Engineer: The target is a TfoX N-terminal domain-containing protein from Flavobacteriaceae: MAASTDYLDFILDQLSNWKTIHYKRMFGCIGLYADDLMFGIVSKELLYFKVDESNKADYLAAGSEALKLFKNNSVVASFYEVPIEILEDANQVIAWAKVSLEIQKSKDKK

The starting binder is a nanobody of 121 residues: QVQLVESGGALVQPGGSLRLSCAASGFTVSKNVVRWYRQAPGKEREWVAYITAKGGFKSYEDSVKGRFTISRDDARNTVYLQMNSLKPEDTAVYYCAKRSYEGGRLKSTSWGQGTQVTVSS

Here is the predicted structure of the unmutated complex.
Amino acid sequence: MAASTDYLDFILDQLSNWKTIHYKRMFGCIGLYADDLMFGIVSKELLYFKVDESNKADYLAAGSEALKLFKNNSVVASFYEVPIEILEDANQVIAWAKVSLEIQKSKDKK
Amino acid sequence: QVQLVESGGALVQPGGSLRLSCAASGFTVSKNVVRWYRQAPGKEREWVAYITAKGGFKSYEDSVKGRFTISRDDARNTVYLQMNSLKPEDTAVYYCAKRSYEGGRLKSTSWGQGTQVTVSS
């Protein structure tokens, strides 16, 4: 199921004071990019950000679960849900997005 | 003190419709995310829908999309779940919920008592 255009526009607006976000529609989801690096995914009208050991505890403390994709609900262990309550707080969602982008930047430089 | 009270659960035939209500106190539904969950016998509680404060977005779990509609009445401080084209698989106790965050951390989830929906011939 594709995310609605309104939901995507809301996400982009919440992040607009931080960076210009580009997106690419993929199989069953939407990839969110900043600085040419994918830091987020939108799937089934839920938002997911890149996680590693540096920020995973914050997501678990927020009650987030890992992304599940495809018909068999395969787990994408490196992306976790951004609760809608966090997304609605522009300062918080930007703070979380910055960490996810830094994770991707550090991986890109190795 | 946050309190949520669900009502409107009933026995209905397949294909029928039902509207659930979630009366809230201790917070304003127009300024908070309110979520619906359901729990079928022997299963884990699963998310069904939410309605957001900003933008008025509504989001649904795949199996109910197109059949269920979440809405709110700000004057009554009440959130609704309109359920159409009901199937036996929708049989569950339905809960509304509010998550409370502090500094980006989930501090608590306030649940209602639940309302039973049974879809059977």
């Amino acid at each position: 199921m594709a995310a609605s255009t309104d939901y995507l526009d809301f996400i982009l607006d919440q992040l607009s004071n931080w960076k210009t976000i580009h997106y690419k529609r993929m199989f069953g989801c939407i990839g969110l990019y900043a600085d040419d690096l994918m830091f987020g995914i939108v799937s089934k009208e839920l938002l997911y950000f890149k996680v590693d050991e540096s920020n995973k505890a914050d997501y678990l403390a927020a009650g987030s679960e890992a992304l599940k994709l495809f018909k068999n609900n395969s787990v994408v262990a490196s992306f976790y849900e951004v609760p809608i309550e966090i997304l609605e707080d522009a300062n918080q969602v930007i703070a979380w997005a910055k960490v996810s982008l830094e994770i991707q930047k550090s991986k890109d430089k190795k | 003190q946050v309190q949520l009270v669900e009502s409107g659960g009933a026995l209905v035939q397949p294909g029928g419709s039902l509207r659930l209500s979630c009366a809230a106190s201790g917070f304003t539904v127009s300024k908070n995310v309110v979520r619906w969950y359901r729990q079928a016998p022997g299963k884990e509680r699963e998310w069904v829908a939410y309605i957001t404060a900003k933008g008025g977005f509504k989001s649904y779990e795949d199996s109910v999309k197109g059949r269920f509609t979440i809405s709110r009445d700000d004057a009554r401080n009440t959130v609704y779940l309109q359920m159409n084209s009901l199937k036996p698989e929708d049989t569950a106790v339905y809960y509304c919920a509010k998550r409370s965050y502090e500094g980006g951390r989930l501090k608590s989830t306030s649940w209602g008592q639940g309302t039973q929906v049974t879809v059977s011939s």

Where do they meet?

Analyst: Mostly on target helices. With sequential numbering rather than an antibody scheme, the binder's CDR1 sets Val33 against target Ile84 and Glu85, while its Arg35 forms a salt bridge with that glutamate. In CDR2, Tyr50 and Thr52 also cover target Ile84, Ala53 and Lys54 hydrogen-bond to target Glu88, and Phe57 lies across target Asp6, Tyr7 and Phe10. CDR3 reaches the target surface around Ala61, Ala62 and Glu85. Every structure and binding outcome here comes from computation, not experiment.

Engineer: If we mutate the binder's glycine 55 to threonine, should we expect an improvement?

Analyst: Yes, improvement is expected, and this mutant becomes the incumbent, the design that mutations build on. Gly55 in CDR2 has no stable contact, whereas threonine grazes target Phe10, perhaps covering a little of the ring. Binder Val33 gains contact with target Glu88, although binder Lys54 loses its hydrogen bonds there and binder Asp62 stops packing against target Lys44.

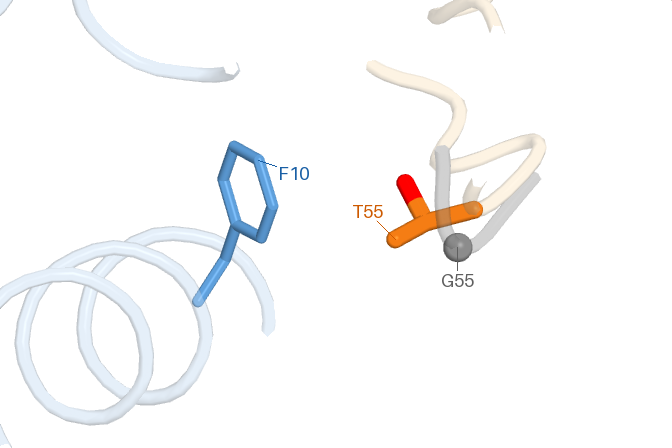
Glycine 55 to threonine beside target Phe10, with the old binder laid onto the new pose, the old residue gray, the new orange and the target blue. Only one of the repeated predictions is pictured each time, with dashes for its possible hydrogen bonds; the discussion ignores those that don't recur across predictions.

Engineer: Is combining alanine 53 to arginine, arginine 99 to tyrosine and glycine 104 to lysine likely to harm binding?

Analyst: Yes, it is predicted to be harmful, so the incumbent stays. Arg53 adds a salt bridge to target Glu88, and Lys104 in CDR3 leans on target Trp96. However, Tyr99 only skims target Glu85, where arginine rests, and binder Tyr101 trades contact with target Ile86 for a hydrogen bond to Glu85. Removing a positive charge beside that glutamate may cost something, but the mutations' effects cannot be separated.

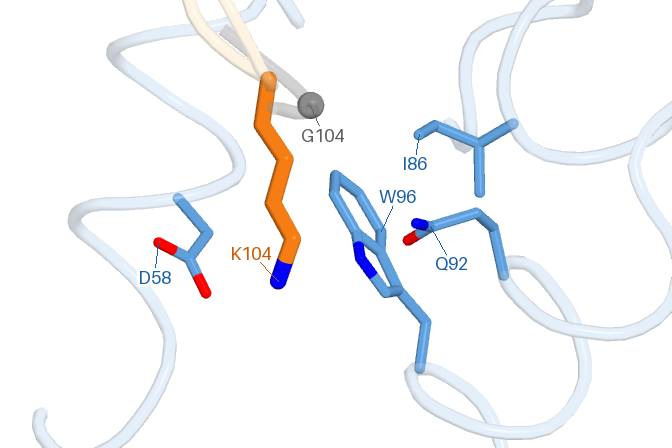
Glycine 104 to lysine among target Asp58, Ile86, Gln92 and Trp96.

Engineer: Is the mutant with threonine 52 to leucine, lysine 54 to phenylalanine and tyrosine 101 to asparagine worse at binding than the incumbent?

Analyst: Yes, it is predicted to be far worse, with no reliable placement on the target. In the incumbent, Thr52 touches target Ile84 and Lys54 brushes target Glu88. Tyr101 spans target Ala62, Glu85 and Ile86, hydrogen-bonding to the alanine's backbone. Asparagine probably cannot cover that much surface, though either CDR2 mutation could also contribute.

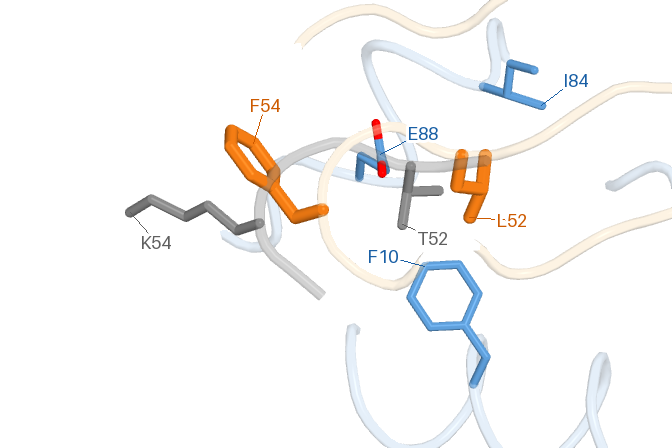
Threonine 52 to leucine and lysine 54 to phenylalanine near target Phe10, Ile84 and Glu88.

Engineer: Does binding get worse or better with alanine 53 to lysine, tyrosine 101 to lysine and arginine 105 to glycine?

Analyst: Far worse, the prediction says. No dependable complex emerges, so the new contacts are unknown. The mutant gives up Tyr101's ring and the Arg105 side chain resting on target Ala61. Offering lysines to an acidic patch apparently does not compensate.

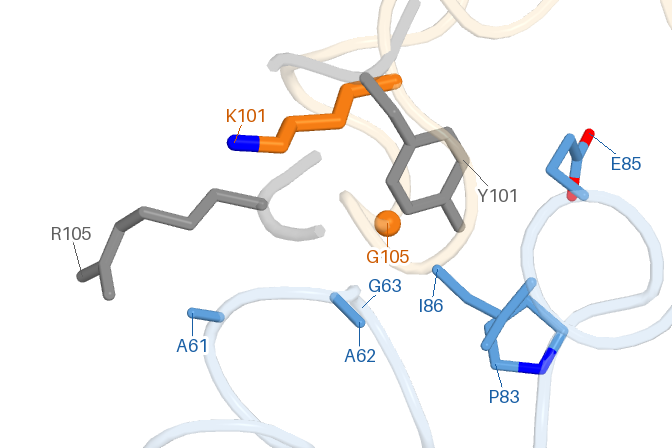
Tyrosine 101 to lysine and arginine 105 to glycine, overlaid on the earlier pose near target Ala61, Ala62, Glu85 and Ile86.

Engineer: If we introduce tyrosine 101 to isoleucine, arginine 105 to threonine and leucine 106 to phenylalanine, should the binder improve?

Analyst: No, expect a steep decline, with no trustworthy pose. All three positions belong to the CDR3 contact surface, where Leu106 pairs its backbone with target Ala61 and touches target Ala62. Each mutant replacing Tyr101 fares badly, suggesting that the ring matters, but none replaces it alone.

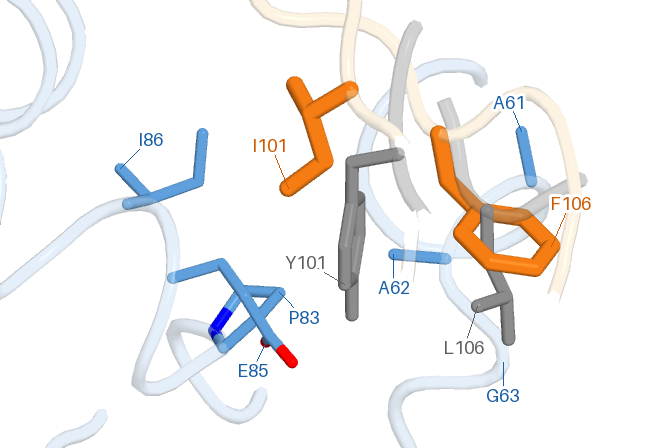
Tyrosine 101 to isoleucine and leucine 106 to phenylalanine near target Ala61, Ala62, Pro83 and Ile86.

Engineer: Is alanine 53 to glycine likely to be harmful?

Analyst: No, it is predicted to be beneficial, and it joins Thr55 in the incumbent. Both residues make the same hydrogen bond from their backbone to target Glu88, so the contacts do not explain the gain. Glycine might let the CDR2 turn adopt an easier backbone shape.

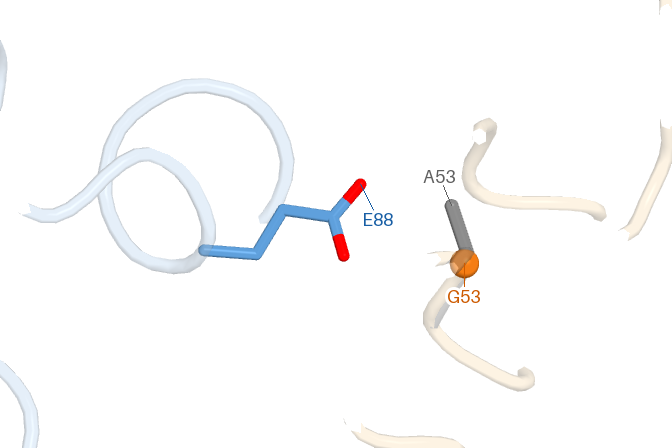
Alanine 53 to glycine beside target Glu88.

Engineer: Is the valine 33 to isoleucine mutant a worse binder than the incumbent?

Analyst: Yes, it is computed to be much worse. Val33 nestles against target Ile84, Glu85 and Glu88, while the isoleucine mutant cannot be placed with confidence. Isoleucine keeps the branched, nonpolar character and adds just one carbon, which suggests very little spare room.

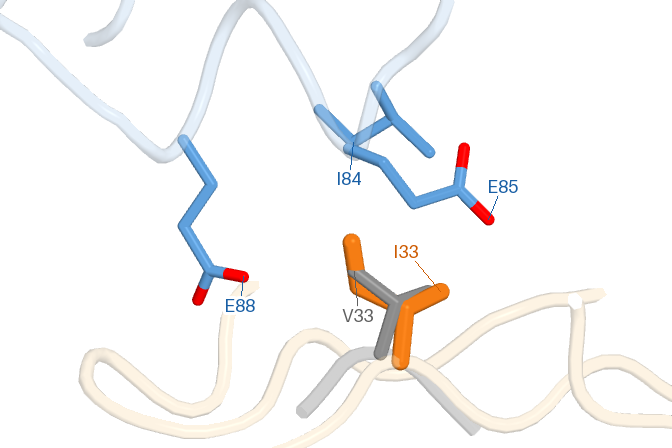
Valine 33 to isoleucine against target Ile84, Glu85 and Glu88.

Engineer: Can you tell me whether valine 33 to aspartate makes binding worse or better?

Analyst: Much worse, by prediction, and again the pose is uncertain. Aspartate is close to valine in size, so chemistry is the likelier problem. It would put a negative charge beside two target glutamates and deprive target Ile84 of a nonpolar partner.

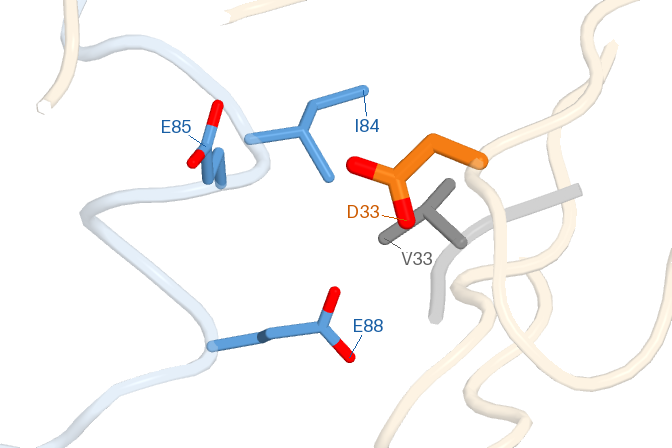
Valine 33 to aspartate against target Ile84, Glu85 and Glu88.

Engineer: Should we expect an improvement from threonine 55 to leucine?

Analyst: No, expect a large decline. In this incumbent Thr55 sits against target Phe10, but with leucine no convincing arrangement appears. Although leucine often suits an aromatic neighbor, it may be too bulky here, or threonine's hydroxyl may be missed.

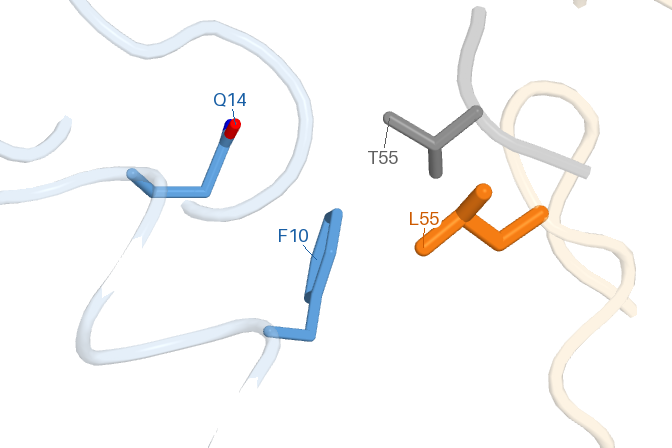
Threonine 55 to leucine near target Phe10 and Gln14.

Engineer: Are asparagine 32 to tyrosine, valine 33 to serine and leucine 106 to histidine likely to be harmful together?

Analyst: Yes, the predicted harm is large. Tyr32, like asparagine, only brushes target Glu88. Ser33 replaces valine's packing with hydrogen bonds to target Glu85 and Glu88, and His106 bonds to the backbone of target Ala61 while still touching Ala62. Binder Arg99 and Arg105 gain salt bridges to target Glu85 and Asp58, respectively, but binder Tyr101 loses its bond to target Ala62. Polar groups must shed water to pair up, so the new bonds may not repay the lost nonpolar contact.

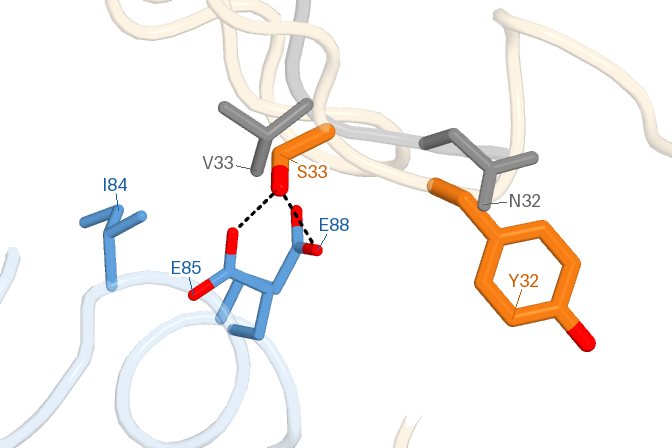
Valine 33 to serine and asparagine 32 to tyrosine near target Ile84, Glu85 and Glu88.

Engineer: Is the glycine 53 to arginine mutant worse than the incumbent?

Analyst: Yes, its modelled binding is far worse, with no clear pose. Glycine needs only its backbone to engage target Glu88. Arginine does reach that glutamate in the earlier triple mutant, yet that design declines too, so small size seems more useful here than complementary charge.

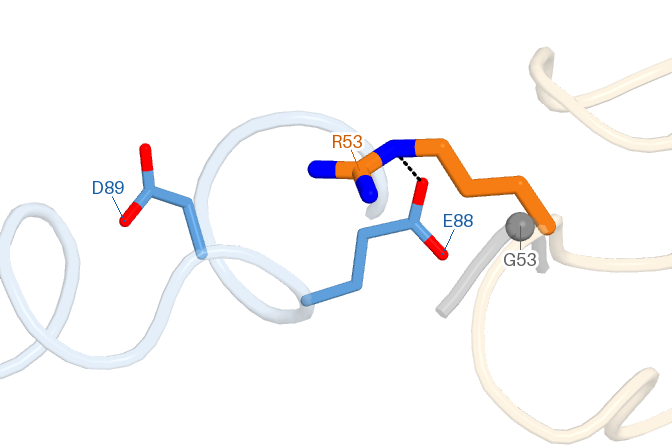
Glycine 53 to arginine near target Glu88 and Asp89.

Engineer: Does threonine 52 to glutamine make binding worse or better?

Analyst: Far worse is the expectation. Thr52 fits against target Ile84 and Glu88, whereas the glutamine mutant has no reliable placement. With the earlier leucine mutant, this hints that longer side chains fit poorly, whether polar or not.

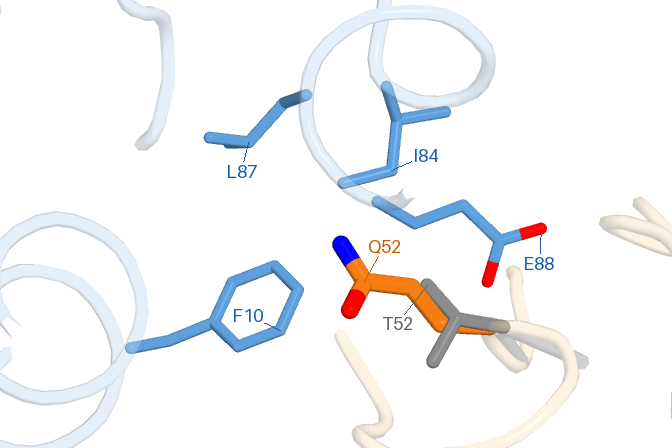
Threonine 52 to glutamine, overlaid on the earlier pose near target Phe10, Ile84, Leu87 and Glu88.

Engineer: If we introduce leucine 106 to glycine, should the binder improve?

Analyst: No, expect a sharp decline. Leucine's backbone bond to target Ala61 and its contact with Ala62 give way to a faint touch on Ala61. Binder Lys107 now meets target Ala62, but binder Tyr101 loses its hydrogen bond there. Glycine could make the same backbone bond, so leucine's side chain probably helps hold the loop in position.

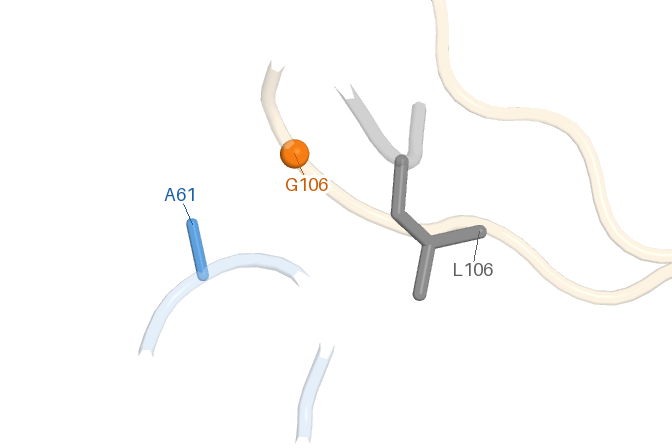
Leucine 106 to glycine beside target Ala61, with the old binder laid onto the new pose.

Engineer: Is combining valine 33 to lysine, arginine 35 to leucine and arginine 99 to histidine likely to hurt?

Analyst: Yes, it is predicted to hurt badly, leaving no credible complex. All three original residues contact target Glu85. Leucine cannot make Arg35's salt bridge, histidine is mostly uncharged, and lysine may crowd position 33. Any of these could contribute.

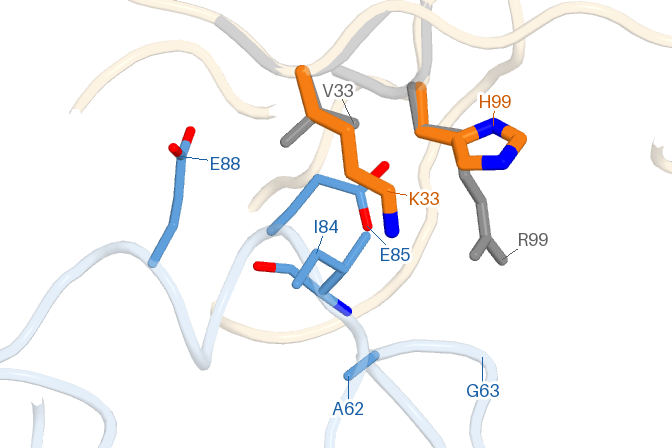
Valine 33 to lysine and arginine 99 to histidine, overlaid on the earlier pose near target Ala62, Ile84, Glu85 and Glu88.

Engineer: Is the mutant with arginine 35 to glutamate, phenylalanine 57 to asparagine and arginine 105 to tryptophan worse than the incumbent?

Analyst: Yes, it is computed to be far worse, and its pose is unresolved. Glu35 would face the like charge of target Glu85, Asn57 lacks the ring that covers target Asp6, Tyr7 and Phe10, and Trp105 adds bulk near target Ala61. Their shares of the loss are unknown.

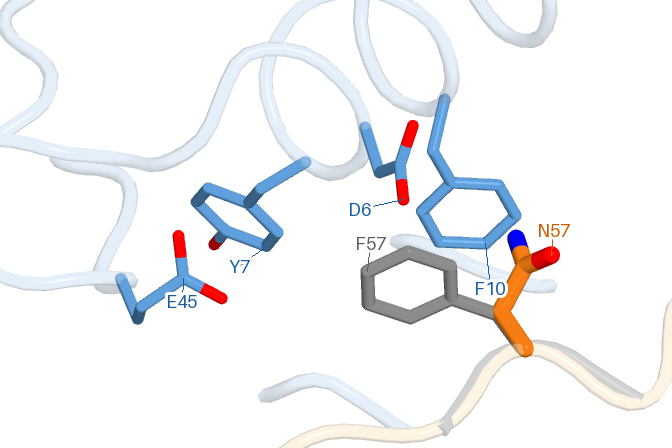
Phenylalanine 57 to asparagine, overlaid on the earlier pose near target Asp6, Tyr7, Phe10 and Glu45.

Engineer: Does binding get worse or better with asparagine 32 to serine, glycine 56 to arginine and lysine 107 to glycine?

Analyst: Far better, according to the prediction, and all three enter the incumbent. Asn32's light touch on target Glu88 disappears, and none of the new residues keeps a stable target contact. Elsewhere, binder Thr55 gains a hydrogen bond to target Glu88, binder Arg99 shifts from target Glu85 to Ala62, and binder Tyr101 leaves that alanine and bonds to target Asp89. The benefit may come from reshaped loops, but no single mutation can be credited.

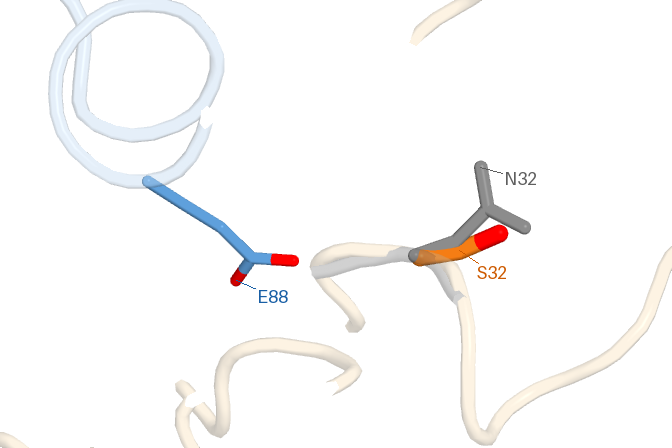
Asparagine 32 to serine near target Glu88.

Engineer: Which design ranks best overall?

Analyst: The one carrying Ser32, Gly53, Thr55, Arg56 and Gly107. It has a confidently modelled interface and is predicted to bind far better than the start: QVQLVESGGALVQPGGSLRLSCAASGFTVSKSVVRWYRQAPGKEREWVAYITGKTRFKSYEDSVKGRFTISRDDARNTVYLQMNSLKPEDTAVYYCAKRSYEGGRLGSTSWGQGTQVTVSS

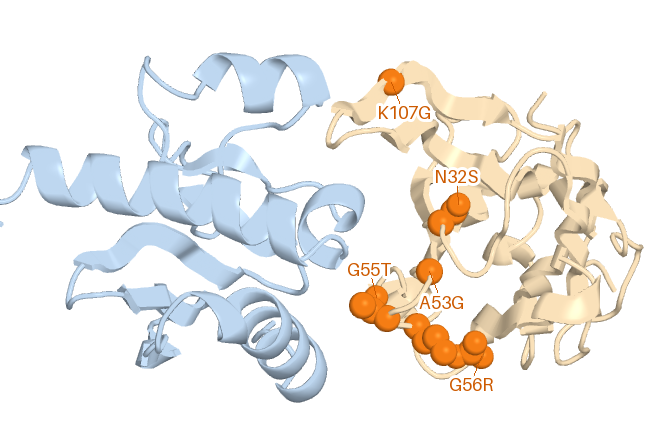
The whole final complex, with the target pale blue, the binder pale orange and side chains that differ from the start as orange spheres.

Engineer: What does this target want from a binder?

Analyst: The predictions favor compact residues around target Ile84, Glu85 and Glu88: valine at binder position 33, threonine at 52 and glycine at 53. They also favor threonine at 55, between target Phe10 and Glu88, and leucine over glycine at 106, beside target Ala62. Single mutations support each choice.

The best design also keeps binder Arg35 paired with target Glu85 and binder Arg99 against target Ala62. Its aromatic rings supply broad contact: Tyr50 on target Ile84, Phe57 on target Tyr7 and Phe10, and Tyr101 on target Glu85, Ile86 and Asp89. Their importance is less certain, resting on contacts or combined mutations.

The predictions argue against larger side chains at 33, 52, 53 and 55, negative charge facing the target's glutamates, and trading snug nonpolar contact for extra polar bonds. Even on this acidic surface, added positive charge appears to be no substitute for fit.